The target was a SnoaL-like domain-containing protein from Bacteroidota.

Target sequence: MKKIILFSLSFLLFSAFIPKNQDAENEKESINTTLDAWHKAAAEANYNAYFNVMTEDAIFIGTDATENWNKTAFKVWAKPFFDQGKAWNFTALERHIYFDKTGKTAWFDELLNTQMKICRGSGVLVKIGKEWKIKHYVLSMTIPNDNVNEVVKIKASIEDTLLKNLQNK

Starting minibinder: SEKLSPEELEAAVLAVARDILEEAGLPEENFERFADQFRARHAVAPDDQERSTYSAQRILIRILQDNGAEEAYVEGSERLQEFL

This is the structural model for those sequences.
Amino acid sequence: MKKIILFSLSFLLFSAFIPKNQDAENEKESINTTLDAWHKAAAEANYNAYFNVMTEDAIFIGTDATENWNKTAFKVWAKPFFDQGKAWNFTALERHIYFDKTGKTAWFDELLNTQMKICRGSGVLVKIGKEWKIKHYVLSMTIPNDNVNEVVKIKASIEDTLLKNLQNK
Amino acid sequence: SEKLSPEELEAAVLAVARDILEEAGLPEENFERFADQFRARHAVAPDDQERSTYSAQRILIRILQDNGAEEAYVEGSERLQEFL
């Protein structure tokens, strides 16, 4: 009798202490799979797979200061690159994923290997049903601090014009 | 697509953009914004017709989006693709 009671109590204590971290680690793995598949869809020029990962209200912000797209505009702008089989090929080098208290919203940052050297991706995913989807993504070229003055000189002619337009709003 | 001189490409791109923005019912300052930005980008590599054309598409779609003219995105992009 004492052995059976001890076994039953051990089972209940084990069940009561199933850690929340297992659910969070599973959701991180799901997000990593989703984001890696998203970048792979672009590398394979798979238009439908790429845009199916994004919510209908998703925002994509590209490396150029003029590139702040809702999903409809981004689909139009991107379509010629996907049709030519020349969409972008990004590979994640590192990624960090964080969750809100509900576990249904996540934000992340990543470093990417690209033809523009290292880019930073950052964004927000939401869980819809059992699937994680991208709601917001920002892509930026990184600039080593040692190169900042040279980069400012290179981009000035374009961005001085854009500054005038933005400041007149 | 046919290669244009830098001057011919600029004139053709500006004409298409004006047409699209007018058809969308947008005020003249939207064309002035397009022209300023396009000229600055075209000047970087005037003989690179493909680069300048991609810049034109980017600028035009962004201006259309800022003005809620979603119905003009596809036509605007496609007419500029004629220069690719």

Every structure and effect described here was predicted, and none rests on experimental measurement.

## Trial 1: R58L and I61S

Together, R58L and I61S in binder helix 3 were predicted to diminish binding. Leucine kept the arginine's packing but could not form its salt bridges with target D64 and E67. Serine still touched target W69 but fell short of A73 and W77. Either loss, of charge pairing or of nonpolar contact, could have been responsible. The starting design remained the incumbent, the best design so far.

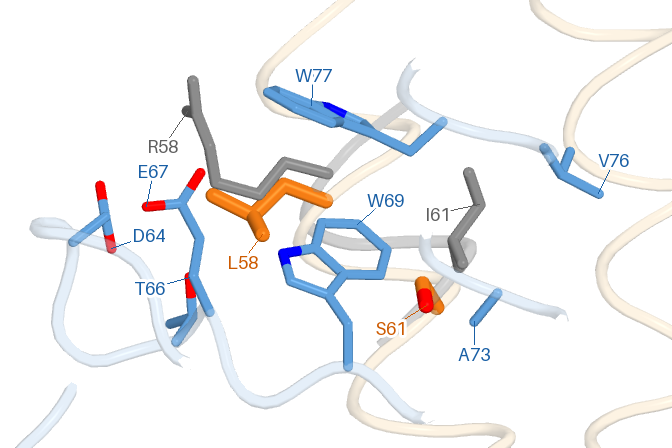
R58L and I61S beside target D64, E67, W69 and W77, with old side chains gray, new ones orange and target residues blue. Throughout, dashed lines are the polar contacts of just the one model drawn; the discussion ignores those that don't recur across predictions.

## Trial 2: R62V and Q65T

Predicted binding diminished sharply with R62V and Q65T, also in helix 3. Binder R62 had hydrogen-bonded to the target backbone at T66, and Q65 to the backbone at N68 and N70. The variant could not be placed reliably, so poor reach by the short, branched replacements was only a possible explanation.

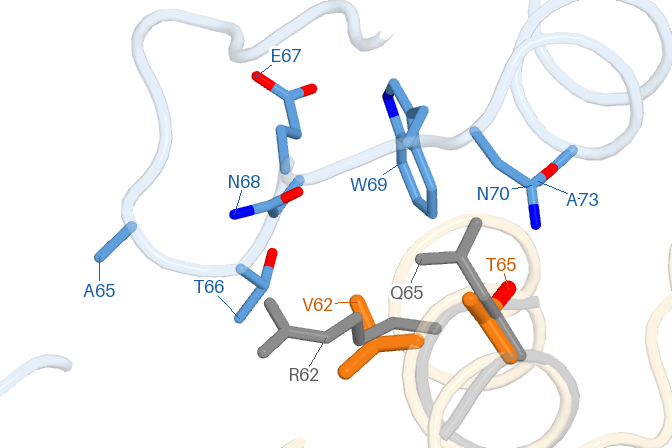
R62V and Q65T overlaid on the incumbent's pose, near target T66, N68 and N70.

## Trial 3: V44Q, Q65F and Y73I

V44Q, Q65F and Y73I, in helices 2, 3 and 4 respectively, were predicted to diminish binding greatly. Binder Q44 gained a hydrogen bond to target S157, while I73 lost contact with target T72. F65 rested against target N70, but its ring could not replace glutamine's hydrogen bonds to that strand, plausibly part of the cost.

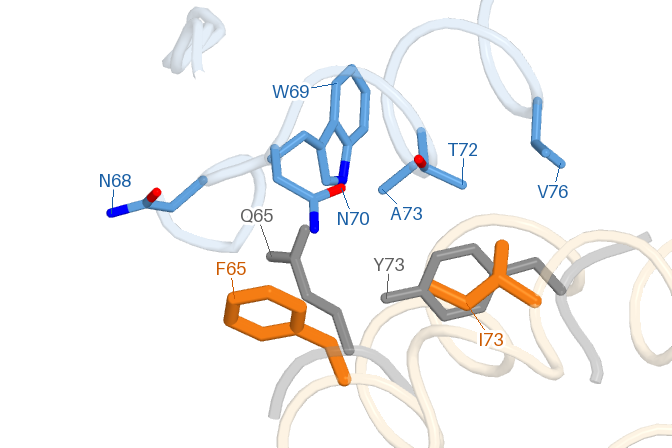
Q65F and Y73I with target N68, N70, T72 and V76.

## Trial 4: D36Y and Q65E

Combining D36Y in helix 2 with Q65E greatly diminished predicted binding. Binder D36 had only grazed the target, whereas Q65 had bonded to its backbone. Glutamate lacks glutamine's hydrogen-bond donor, which may have mattered, but no dependable model of the complex emerged to show this.

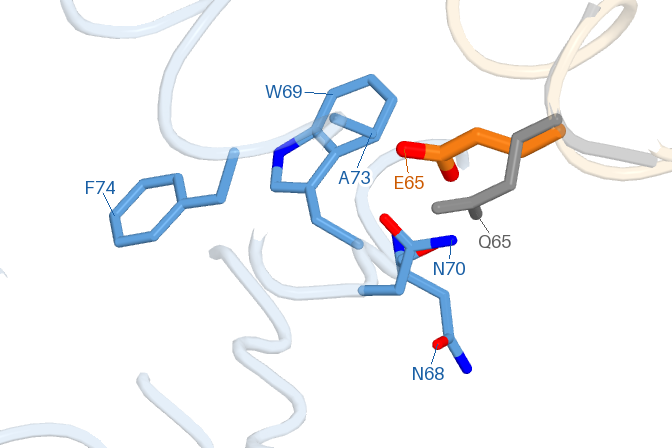
Q65E superimposed on the incumbent's pose beside target N68, W69 and N70.

## Trial 5: R58K and Q65K

R58K and Q65K left predicted binding essentially unchanged. K58 preserved the salt bridges with target D64 and E67, and K65 hydrogen-bonded to target N68, including its backbone. Lysine apparently supplied both the charge at one site and the donor at the other, but the incumbent was retained.

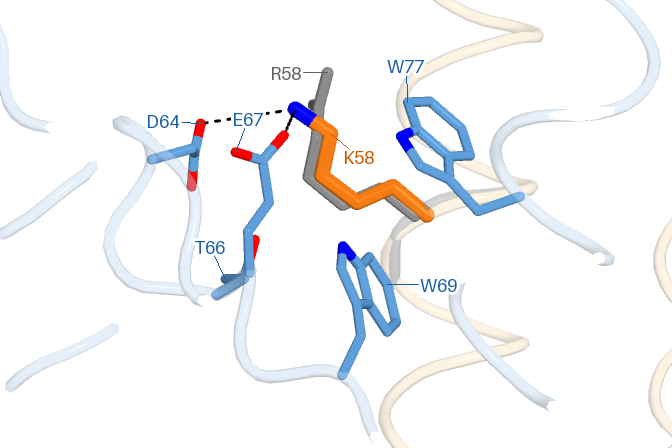
R58K among target D64, E67, W69 and W77.

## Trial 6: R33E, Q37E and D66R

R33E and Q37E in helix 2, with D66R in helix 3, were predicted to diminish binding. Their own contacts did not explain why: E33 still brushed target N165, E37 still hydrogen-bonded to it, and R66 found no lasting partner. The cost may have been indirect, since binder R62 lost its bond to the target T66 backbone, and both R58 and R62 stopped packing against target W69.

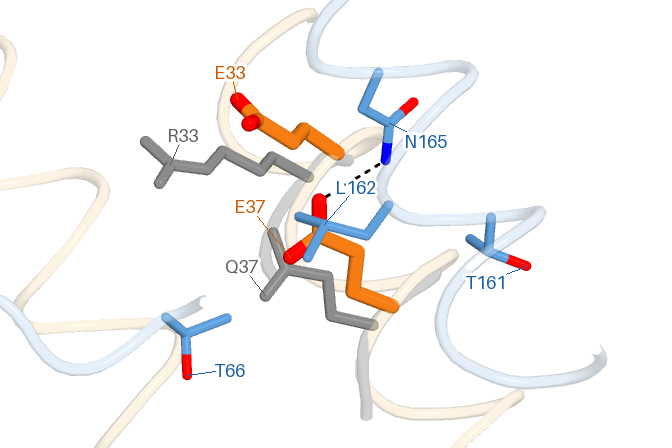
R33E and Q37E near target T161, L162 and N165.

## Trial 7: H42L, E70P and Y73M

H42L in helix 2, with E70P and Y73M in helix 4, was predicted to boost binding. P70 and M73 largely gave up contact with target T72, although methionine still covered target A73 and V76. Binder I61 newly reached V76, and Q65 reached A73, suggesting a closer fit against this nonpolar patch. Position 42 made no consistent target contact before or after. No substitution could be credited alone, and all three entered the new incumbent.

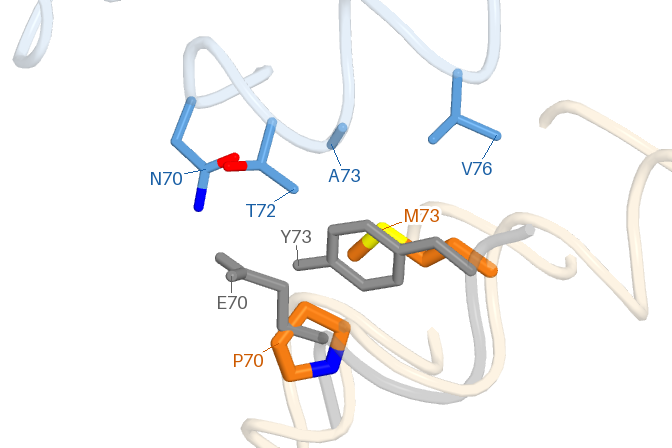
E70P and Y73M facing target T72, A73 and V76.

## Trial 8: R58H, M73F and L84Y

Computed binding diminished steeply with R58H, M73F and the C-terminal L84Y. Histidine, shorter than arginine and mostly neutral, hydrogen-bonded to target T66 but lost the salt bridges with D64 and E67, a likely penalty. F73 added contact with target T72 and Y84 skimmed target F81, while binder I61 lost its packing against target A73 and V76.

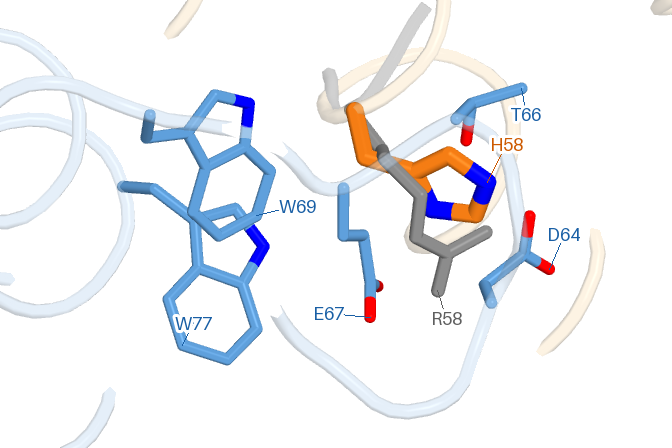
R58H beside target D64, T66 and E67.

## Trial 9: D36E and Q57M

D36E in helix 2 and Q57M in helix 3 boosted predicted binding. Both original residues had made only glancing contact. The longer E36 lay against target T161 and formed a salt bridge with K164, while the nonpolar M57 settled against target W77, as did binder Y54. These gains apparently outweighed the lost hydrogen bond between binder Q37 and target N165. The pair was carried forward into the incumbent.

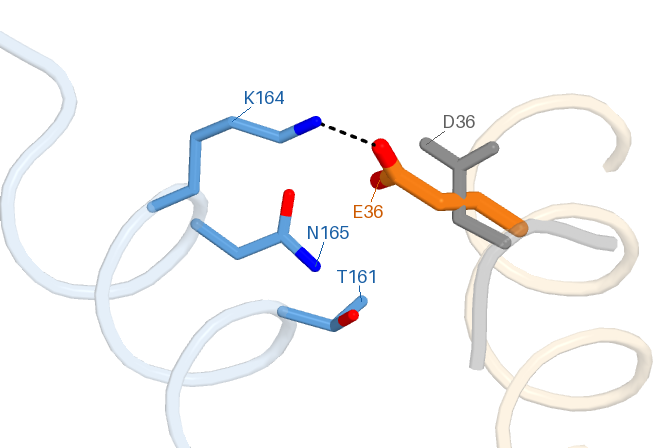
D36E with target T161, K164 and N165.

## Trial 10: V44A and I61P

V44A and I61P were predicted to diminish binding severely. Binder V44 had rested on target I158, and I61 on target W69, A73, V76 and W77. The variant had no reliable placement. Alanine offers less nonpolar surface, and proline, lacking a backbone NH, may have distorted helix 3.

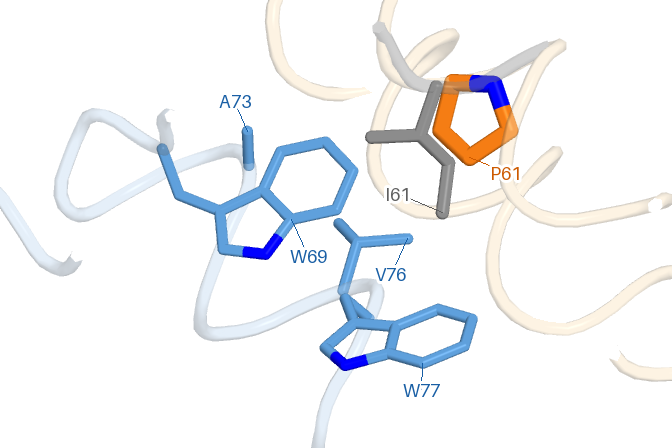
I61P overlaid on the incumbent's pose among target W69, A73, V76 and W77.

## Trial 11: I61F and Q81K

With I61F and the helix 4 substitution Q81K, predicted binding was much diminished. Phenylalanine kept most of isoleucine's partners but lost target A73, and K81 left target P80. Binder R58 also lost its salt bridge with target D64, so the bulkier ring may have unsettled its neighbours.

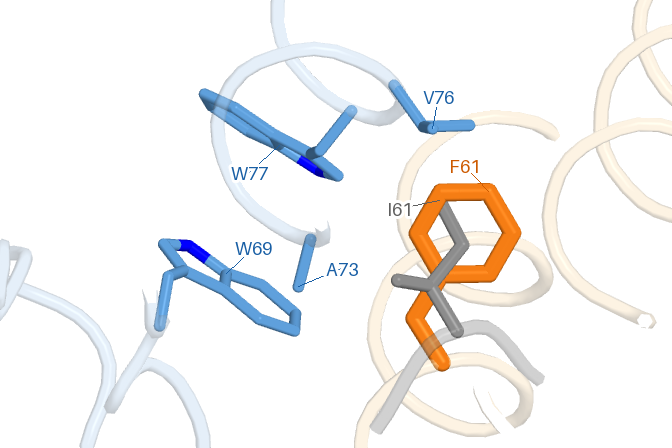
I61F against target W69, A73, V76 and W77.

## Trial 12: A40S and R41W

The helix 2 pair A40S and R41W diminished modelled binding. Serine maintained alanine's contact with target T161. Tryptophan packed against target D64 and I158 but forfeited the salt bridge to D64, and binder R58 lost its bridge to target E67. Weaker charge pairing with this acidic loop was a plausible cause.

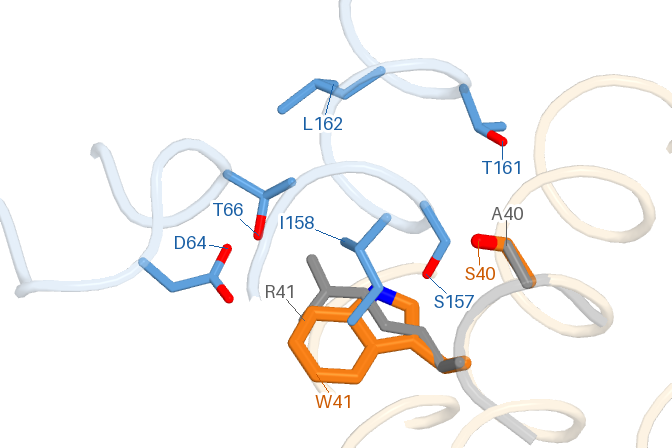
A40S and R41W near target D64, I158 and T161.

## Trial 13: V44L and I61L

V44L and I61L were predicted to diminish binding. L44 still met target I158, but both L61 and binder Q65 lost contact with target A73. Since the substituted sites stayed hydrophobic, side-chain shape probably mattered at one or both.

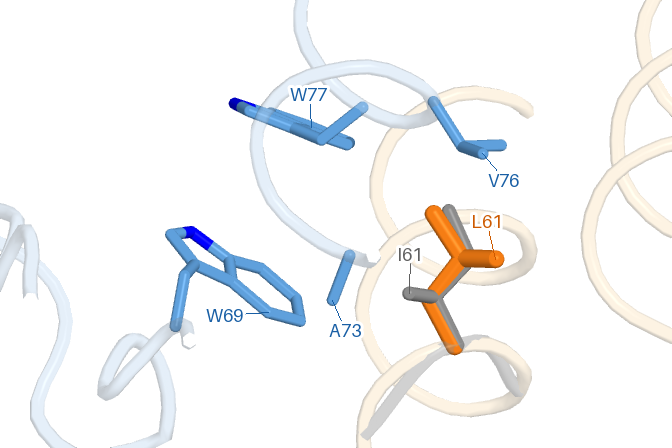
I61L beside target W69, A73, V76 and W77.

## Trial 14: A40P, I61F and Q65R

A40P, I61F and Q65R together diminished predicted binding by a wide margin. Position 40 shifted from target T161 to I158, with proline possibly straining helix 2. F61 lost target W69 and A73, while R65 kept only the bond to the target N68 backbone. Binder R58 again lost its salt bridge with target D64, so the damage appeared widespread.

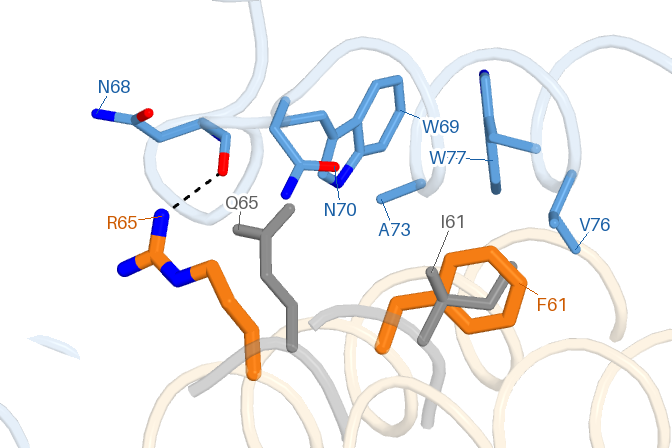
I61F and Q65R with target N68, W69, V76 and W77.

## Trial 15: M57L and R62T

Predicted binding held about level with M57L and R62T. Leucine took over methionine's packing against target W77. Threonine kept the bond to the target T66 backbone and added one to W69, perhaps offsetting contacts that binder Q65 lost with target N70 and A73. Neither substitution was adopted.

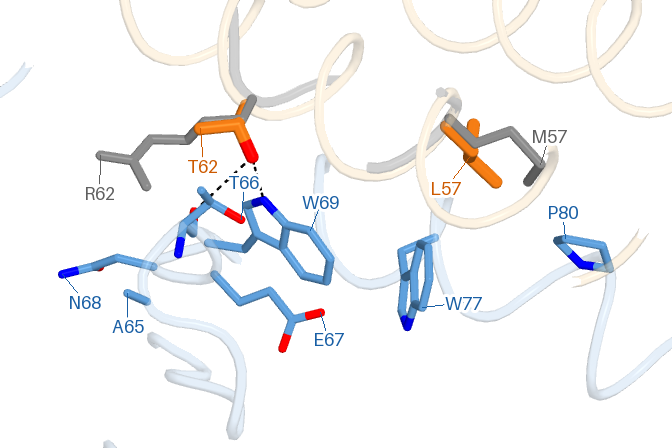
M57L and R62T near target T66, W69 and W77.

## Trial 16: R62I and Q65N

R62I and Q65N made no appreciable difference to predicted binding. I62 packed against target T66 and W69, while N65 hydrogen-bonded to target N70 and touched A73. The bonds from these positions to the target backbone disappeared, as did binder R58's salt bridge with target E67, so the contacts did not fully explain the tolerance. The incumbent stood.

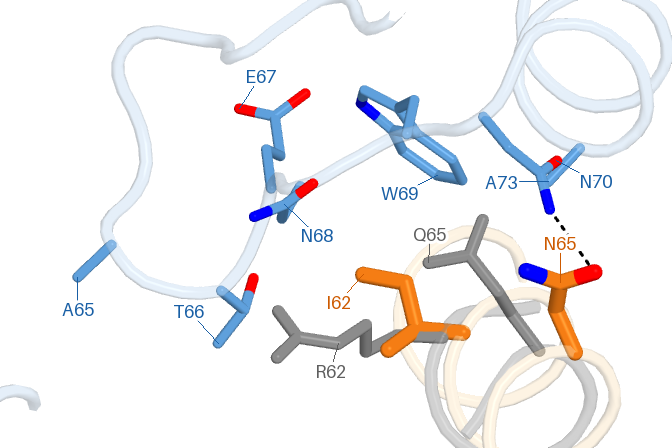
R62I and Q65N beside target T66, W69, N70 and A73.

## Trial 17: Y54L, I61R and L84N

Y54L, I61R and L84N were predicted to diminish binding drastically. In helix 3, Y54 had packed against target W77 and F81 and hydrogen-bonded to target Q84, which binder L84 only brushed. No trustworthy complex was obtained, but removing the tyrosine and putting a charge in I61's hydrophobic site were both plausible causes.

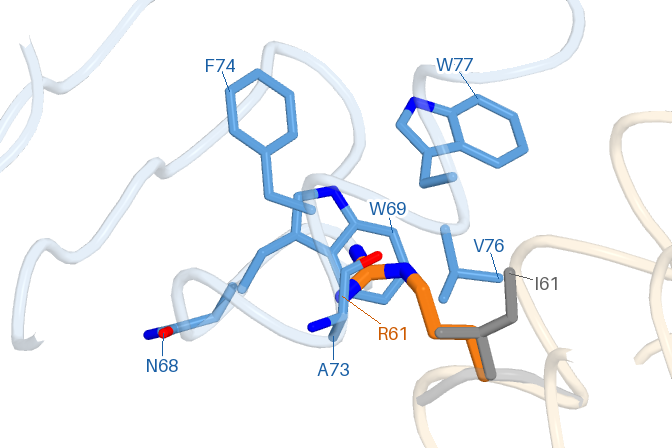
I61R superimposed on the incumbent's pose among target W69, A73, V76 and W77.

## What the target wanted

The best design was the incumbent from trial 9, carrying D36E, H42L, Q57M, E70P and Y73M. It was predicted to bind far better than the start, with a confidently modelled interface.

Final sequence: SEKLSPEELEAAVLAVARDILEEAGLPEENFERFAEQFRARLAVAPDDQERSTYSAMRILIRILQDNGAPEAMVEGSERLQEFL

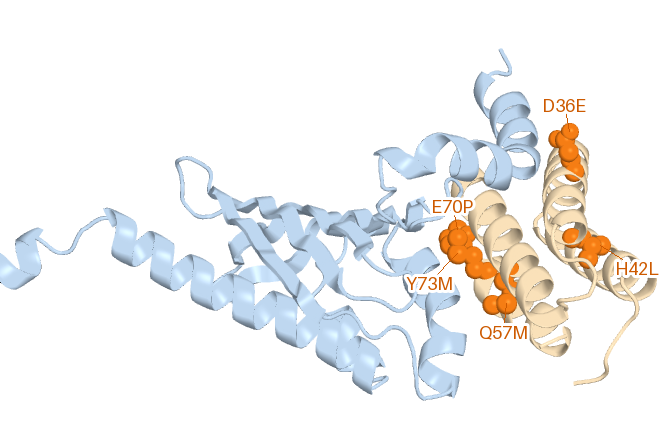
The final complex, with the target pale blue, the binder pale orange and side chains that differ from the start as orange spheres.

The predictions favored an interface centred on binder helix 3, although substitutions always came in groups and individual preferences remained inferences. Isoleucine at 61 suited the hydrophobic patch of target W69, A73, V76 and W77, and every variant replacing it fared worse. Tyrosine at 54 and methionine or leucine at 57 extended that packing. Position 58 favored arginine or lysine opposite target D64 and E67. Position 65 accepted glutamine, lysine or asparagine, all able to donate hydrogen bonds to the target strand, though variants with threonine or arginine there did poorly. Position 62 was more permissive, accepting threonine or isoleucine.

On the flanks, the favored design set E36 against target K164, R41 against target D64, the small nonpolar A40 and V44 against target T161 and I158, M73 against target A73 and V76, and Q81 against target P80. The predictions argued against removing the positive charge at 41 or 58, reshaping or charging position 61, placing a side chain without a donor at 65, and introducing proline within helices 2 and 3.